The starting design is a 74-residue minibinder that lays its third and fourth helices against the outer membrane lipoprotein Blc from Gammaproteobacteria.

Target sequence: MRYFVLLAFMLCHTAWAEFTPKTVSKVDLNRYMGKWYEVAKIPNTFQKSCVQDITANYTLLANNQVKGINSCRKANGQIFQMGIQGKVKDTSNAKLGFKITSSWLRFIPMLETDYWIVDLAEDYSHATVSTSDGKYLWILARQPQLAEPVYQQILQRVAKLGFATDKVVKNKS

Starting design: ETLREKLRKALKKLKKAGHKKAAKFVEKILARKDASDKALEMAIIAARTLLKYKVPDSDDTFEDFKSFVLEFAQ

Co-folded model of the target and the binder:
């Protein structure tokens, strides 16, 4: 019964249901490294306890690997951090896969998150990242806030790519 | 053996291991007749991982447990 359900979804998948985001054509990984503030996202359950100061800090390793530390402030004021490590998936450097390295979740082998860079400012001042199925999206900036016109322009660009921008929520700054 | 039977076995072990919040969450899943097979599978995987690696009970452990099950059961 489970196999028949999966087969039916796969048949429908080819005609209509799939959303595969378009990434940027090329990313300079060295310029992409460092600290990013998450200014907005399509909400997910892993970040429910994060209320403020949501950041990621990336360091380039050998062999196009990336070490990251995701950080946020919880409602009780405590800082939560999670280590991640990723690999570049193709020569564009716009498609990465990250695994958790600092939680017991690291022992679940299927738990890898696609990290696709779908929008990137020419000066690397802001970027938008999604999952490969377009279900989740994060808007990142080098500073804690984006000017409202810049934010609206990002939303317009990613809406044209197919994202459900009505689901995007600004983080508390 | 059914997914529900597997999860009930994992539930007993979670209680014995002191994972009270995870056990309570699993009880809520089992109480729902409409819980998907995917939700049952994710709960089994997460529970067995906590038990295999003897993960200490904590609020962060449970928050990750709940997030994993909810996110991947869709």

All structures and binding outcomes here are computed, not measured. The binder surrounds target W104 with A46, T49, L50, V55, T61, D64 and F65, and its D60 forms a salt bridge with target K74. Its C-terminal end reaches target T45, F46 and Y136. Mutations always refer to the binder, and each variant is compared with the working design, the best one so far.

The first variant combines Y53Q, F68V and F72Y. Y53 rests on target F107, F68 on target L105, I108 and L111, and F72 on target F46 and L111. The interaction with the target is predicted to be strengthened, and this becomes the working design. Q53 and Y72 keep the F107 and L111 contacts respectively, while V68 meets F46 and L111. The smaller valine may let the helix settle more comfortably, though no mutation is tested alone.

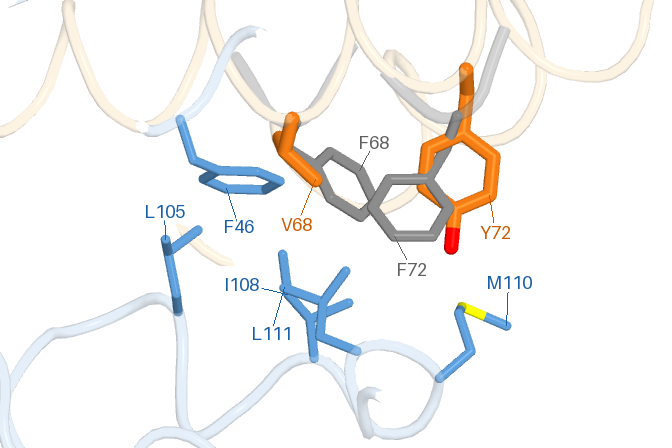
F68V and F72Y near target F46, L105, I108 and L111, with old side chains gray, new ones orange and target residues blue. Dashes in these pictures mark polar contacts in a single prediction; the description keeps to bonds found in a majority of the models.

Next come I45L, E71L and Y72F. I45 touches target I108 and M110, E71 hydrogen-bonds to target T45 and Y136, and Y72 lies against target L111. These leave a weaker predicted binder and are dropped. L45 keeps the same partners, but L71 loses the bond to Y136, F72 only grazes L111, and binder S67 loses its bonds to target T45. Giving up polar contacts for little new packing is a likely cost.

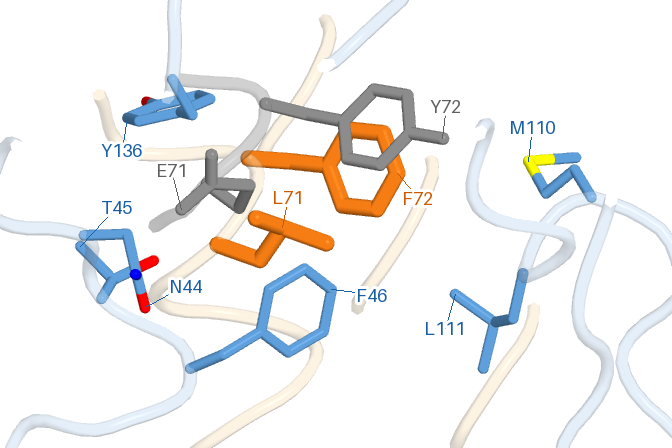
E71L and Y72F beside target T45, F46, L111 and Y136.

I45R, D64S and E71W are tried together. I45 sits on target I108 and M110, D64 on target W104 and L105, and E71 bonds to target T45 and Y136. Binding rises, per model, and all three are kept. R45 shifts to target P109 and M110, and S64 keeps the same neighbours. W71 trades the glutamate's hydrogen bonds for broad contact with target N44, F46, T131, Y136 and W138. A large flat ring plausibly suits this aromatic pocket.

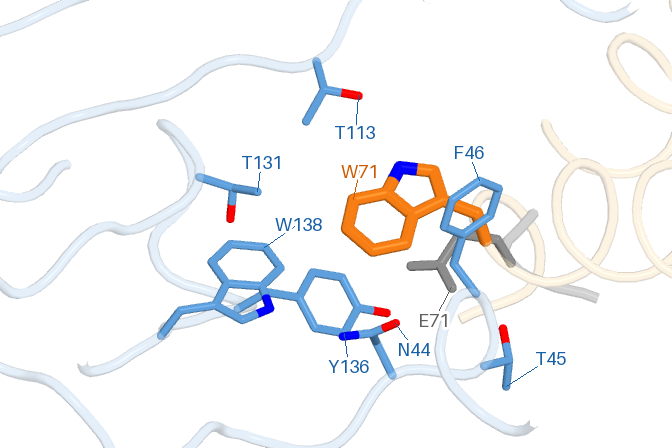
E71W among target N44, F46, T131, Y136 and W138.

A46L, L50A and Q53A change helix 3, where A46 and L50 contact target W104 and Q53 contacts target F107. The predicted interaction is greatly weakened, and the variant is set aside. No reliable bound arrangement emerges. Leucine at 46 may crowd the tryptophan while alanine at 50 withdraws support from it.

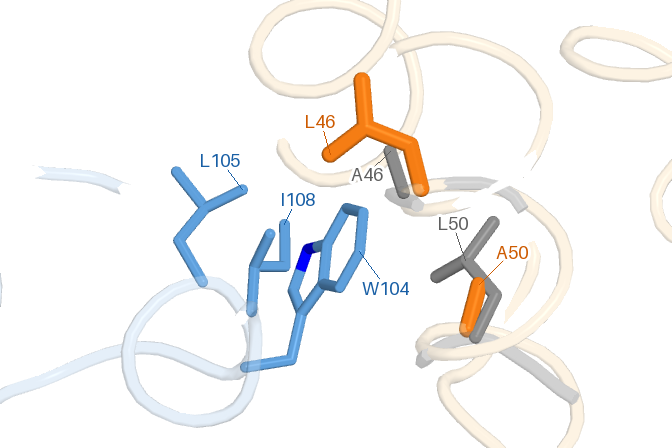
A46L and L50A around target W104, L105 and I108.

Q53N shortens the side chain on target F107, and W71E replaces the ring lying among target F46, Y136 and W138. The pair leaves a much weaker predicted binder and is discarded. N53 still touches F107. E71 regains its bonds to target T45 and Y136 but does not reach T131 or W138, suggesting that filling this pocket is worth more than those bonds.

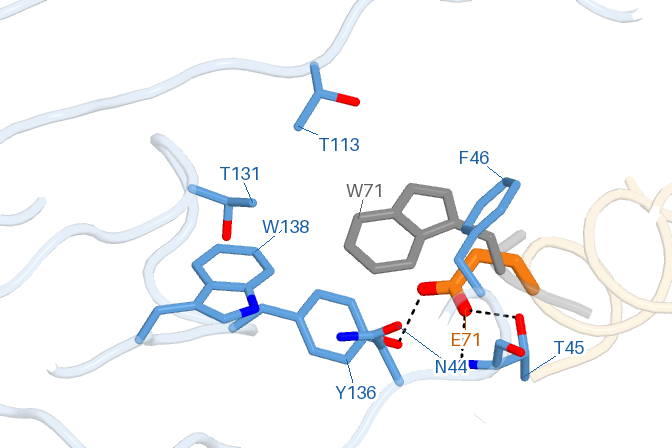
W71E with target T45, F46, Y136 and W138.

T61L, S64Y and S67L enlarge three residues of helix 4. T61 touches target W104, S64 target W104 and L105, and S67 target F46. Modelled binding drops sharply, so none is kept. The binder cannot be placed with confidence, perhaps because this face of the helix lies too close to the target for so much added bulk.

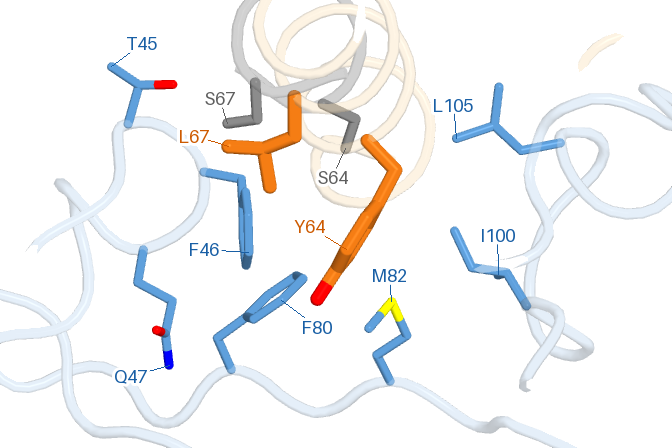
S64Y and S67L near target F46, F80, I100 and L105.

Q53L and Q74V replace two glutamines, Q53 against target F107 and Q74 hydrogen-bonded to target K135 and Y136. In this variant the computed interaction is much weaker, and the working design stands. L53 still meets F107, but V74 only brushes its partners and the binder shifts position. Valine has no polar side-chain group, so the end of the chain may have lost an anchor.

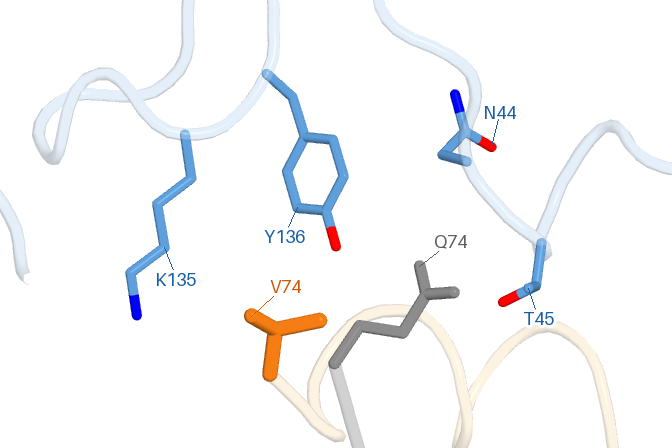
Q74V beside target K135 and Y136.

A39Q and M42I lie at the edge of the site. A39 has no consistent target contact, and M42 just skims target I108 and L111. They leave a stronger predicted binder and are carried forward. Neither new residue touches much, but elsewhere W71 and Y72 both gain hydrogen bonds to target T113, and Y72 reaches target E112. The benefit may be indirect, through a small change in how the helices sit.

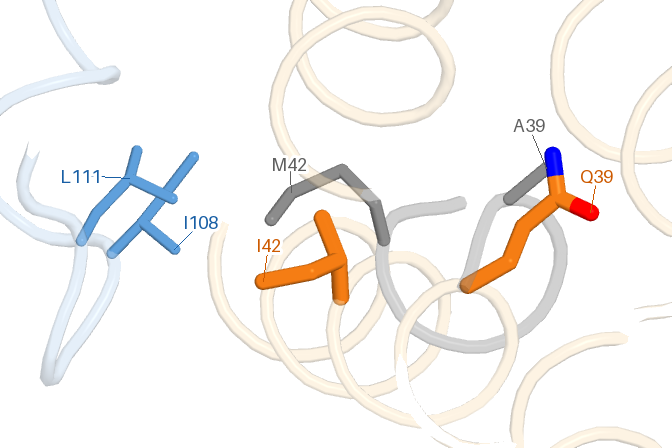
M42I and A39Q with target I108 and L111.

The next variant has T61D, L70A and Y72F. T61 contacts target W104, L70 target T45, and Y72 lies along target L111 and E112 while bonding to T113. Binding falls steeply, per model, and the mutations are dropped. F72 keeps the packing but lacks the hydroxyl for the T113 bond. D61 and A70 retain their partners, while binder R45 and V68 lose target P109 and I108. The missing bond and a new charge beside W104 could both contribute.

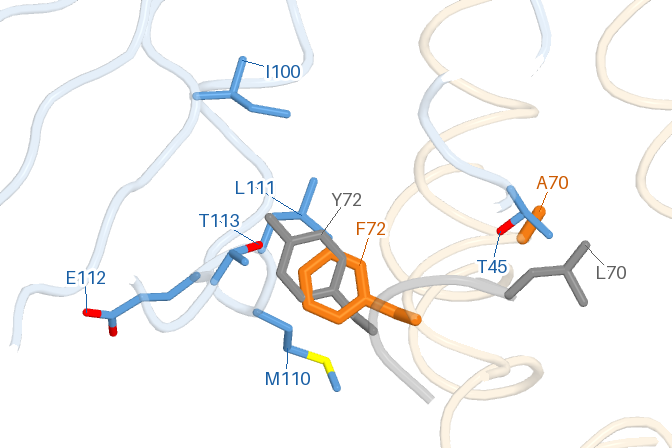
Y72F and L70A near target T45, L111, E112 and T113.

T49F, L50I and V55A all alter residues touching target W104, with T49 also meeting target F107 and I108. The interaction is predicted to be severely weakened, and the variant is not adopted. Its placement on the target is uncertain. Phenylalanine may be too large for the space at 49, and the other two mutations may loosen the fit around the tryptophan.

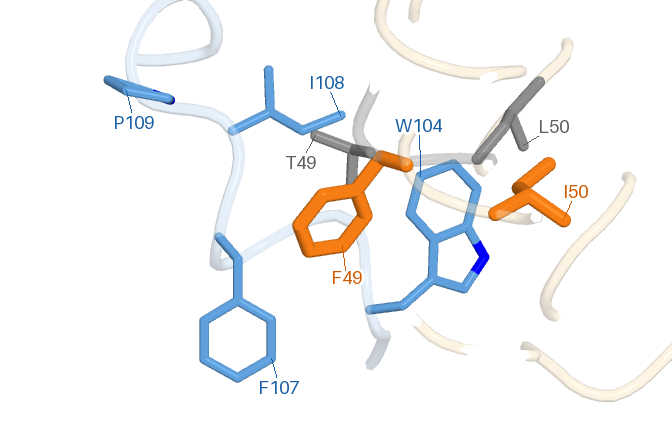
T49F and L50I with target W104, F107 and I108.

A46K and S64A follow. A46 lies just within reach of target W104 and I108, and S64 contacts target W104 and L105. The result is a far weaker predicted binder, which is set aside. No dependable complex is obtained. A long, charged lysine in a tight hydrophobic spot seems the likelier cause, though S64A cannot be excluded.

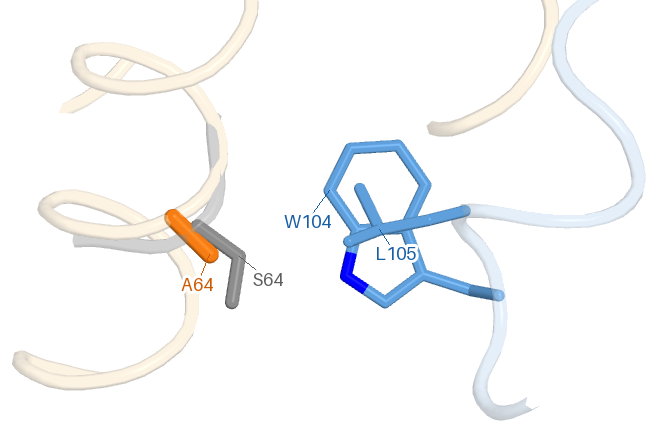
S64A beside target W104 and L105, with the variant laid onto the earlier design's pose.

I42T, Q53K and F65N are tried next. I42 grazes target L111, Q53 meets target F107, and F65 lies against target W104. Modelled binding drops a long way, and the working design is unchanged. The binder finds no convincing position. Replacing the phenylalanine with a small polar residue probably strips hydrophobic cover from W104 and may also disturb the binder's own packing.

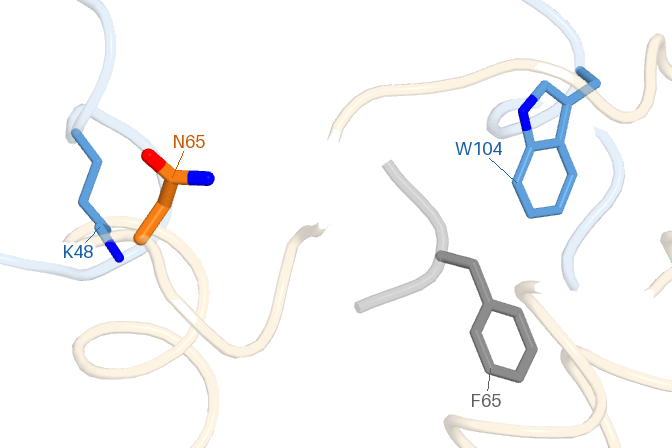
F65N near target K48 and W104, with the variant laid onto the earlier design's pose.

S64D restores the starting residue at a position touching target W104 and L105, and A73G changes one with no regular target contact. The predicted interaction is strengthened, and this becomes the working design. D64 contacts only L105, and G73 stays clear of the target. The contacts do not explain the gain.

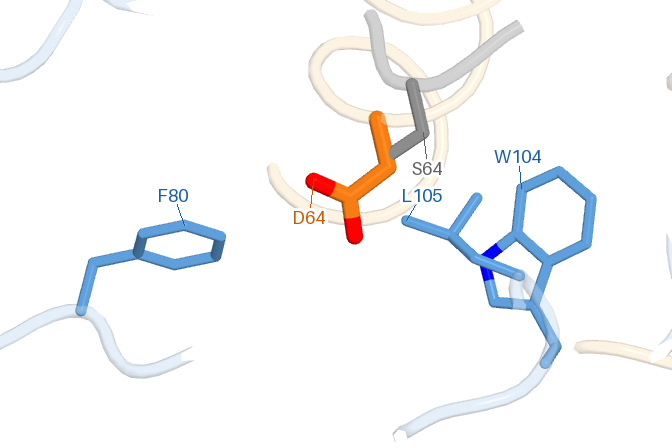
S64D with target F80, W104 and L105.

K38A, Q53Y and Y72G come together. K38 makes no lasting target contact, Q53 touches target F107, and Y72 spans target I100, L111 and E112 while bonding to T113. They leave a much weaker binder by prediction and are discarded. A38 remains out of contact and Y53 meets F107, but G72 holds nothing, and binder W71 loses target T131. Emptying the tyrosine's site is the most evident cost.

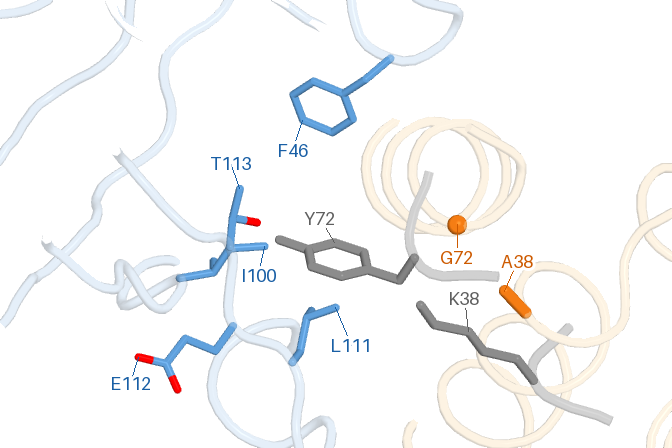
Y72G and K38A with target I100, L111, E112 and T113.

T49V and F65Y are conservative mutations, with T49 touching target W104, F107 and I108, and F65 touching target W104. Binding holds about steady, per model, so the working design stays. Both new residues keep the same partners. Valine has nearly the shape of threonine and tyrosine keeps the ring, which suggests that shape matters more than a hydroxyl at these positions.

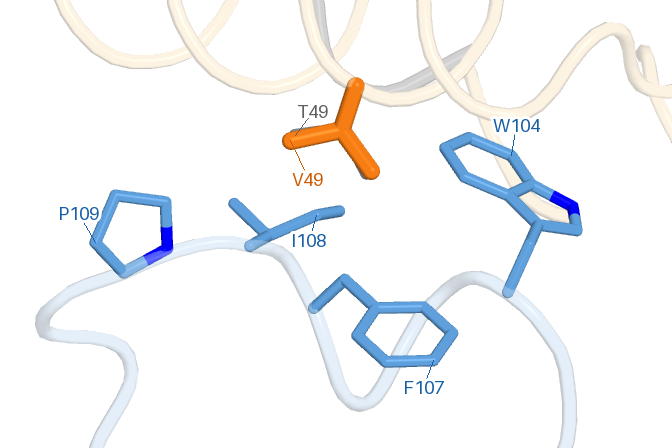
T49V among target W104, F107 and I108.

T49M lengthens the residue against target W104, F107 and I108. W71F shrinks the ring that fills the pocket by target F46, Y136 and W138 and bonds to target T113. The interaction is expected to be greatly weakened, and neither is kept. M49 retains its partners, but F71 misses target T131 and W138 and has no ring NH to donate to T113. Binder K66 also comes close to the like-charged target K48. An aromatic ring alone appears insufficient at 71, although the methionine may share the blame.

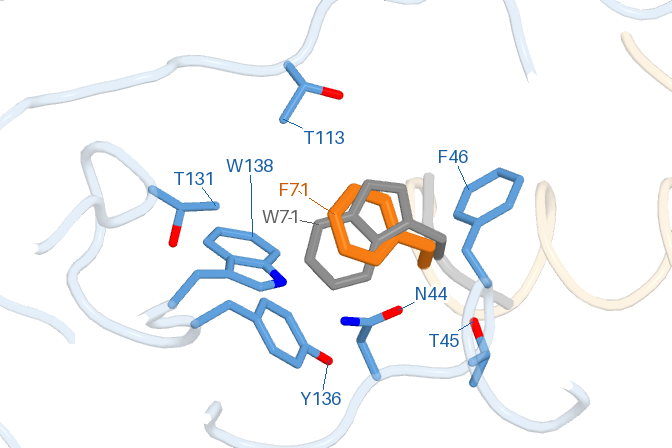
W71F with target F46, T113, T131, Y136 and W138.

Q53V, V55L and Y72L change the residues on target F107, on target W104, and along target I100, L111, E112 and T113, respectively. They leave a far weaker predicted binder and are dropped. L55 still meets W104, but V53 makes only glancing contact, and L72 keeps just L111. Leucine seemingly cannot replace the tyrosine's reach and hydrogen bond.

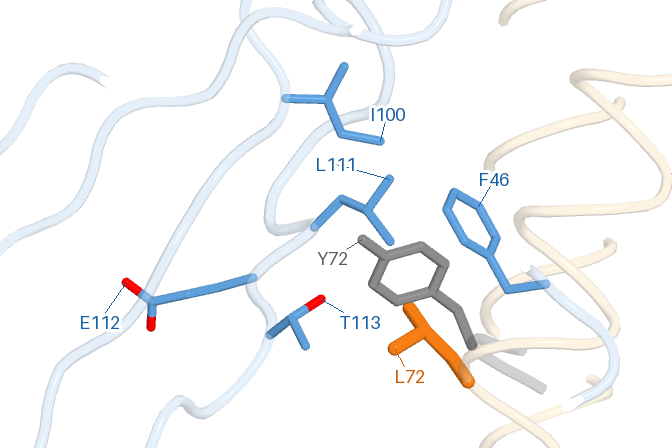
Y72L near target I100, L111, E112 and T113.

The best design overall is the one reached with S64D and A73G. It differs from the start by A39Q, M42I, I45R, Y53Q, F68V, E71W, F72Y and A73G, with position 64 back at aspartate. It is predicted to bind far better than the start, and its interface is modelled with confidence.

Final design: ETLREKLRKALKKLKKAGHKKAAKFVEKILARKDASDKQLEIAIRAARTLLKQKVPDSDDTFEDFKSVVLWYGQ

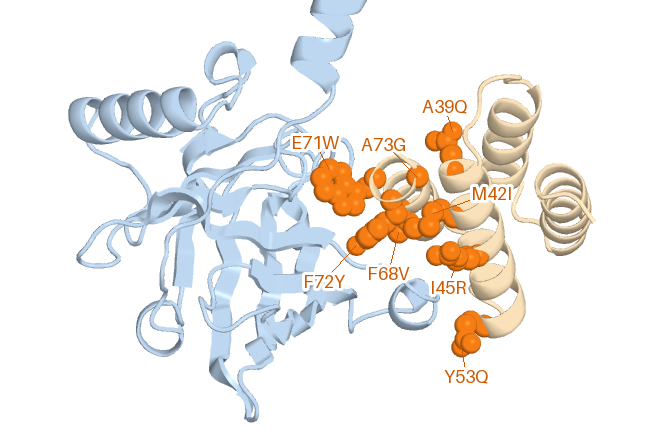
The final complex, with the target pale blue, the binder pale orange and side chains that differ from the start as orange spheres.

The predictions favor a binder that holds two parts of this target, with the caveat that every variant changes several residues at once. Around target W104, L105, F107 and I108, they favor a close, mostly hydrophobic fit: alanine at 46, threonine or valine at 49, leucine at 50, valine at 55, threonine at 61, an aromatic ring at 65 and a compact valine at 68. Aspartate or serine works at 64, and D60 keeps its salt bridge to target K74. Glutamine is favored at 53, though its contact with target F107 does not reveal why.

At the C-terminal end, they favor large rings that can also hydrogen-bond. W71 fills the pocket of target F46, T131, Y136 and W138, Y72 covers target I100, L111 and E112, and both bond to target T113. A polar Q74 adds a bond to target Y136. The changes to avoid, on these predictions, are added bulk or buried charge against target W104, loss of the hydrophobic residues around it, and smaller or purely nonpolar replacements at 71, 72 and 74.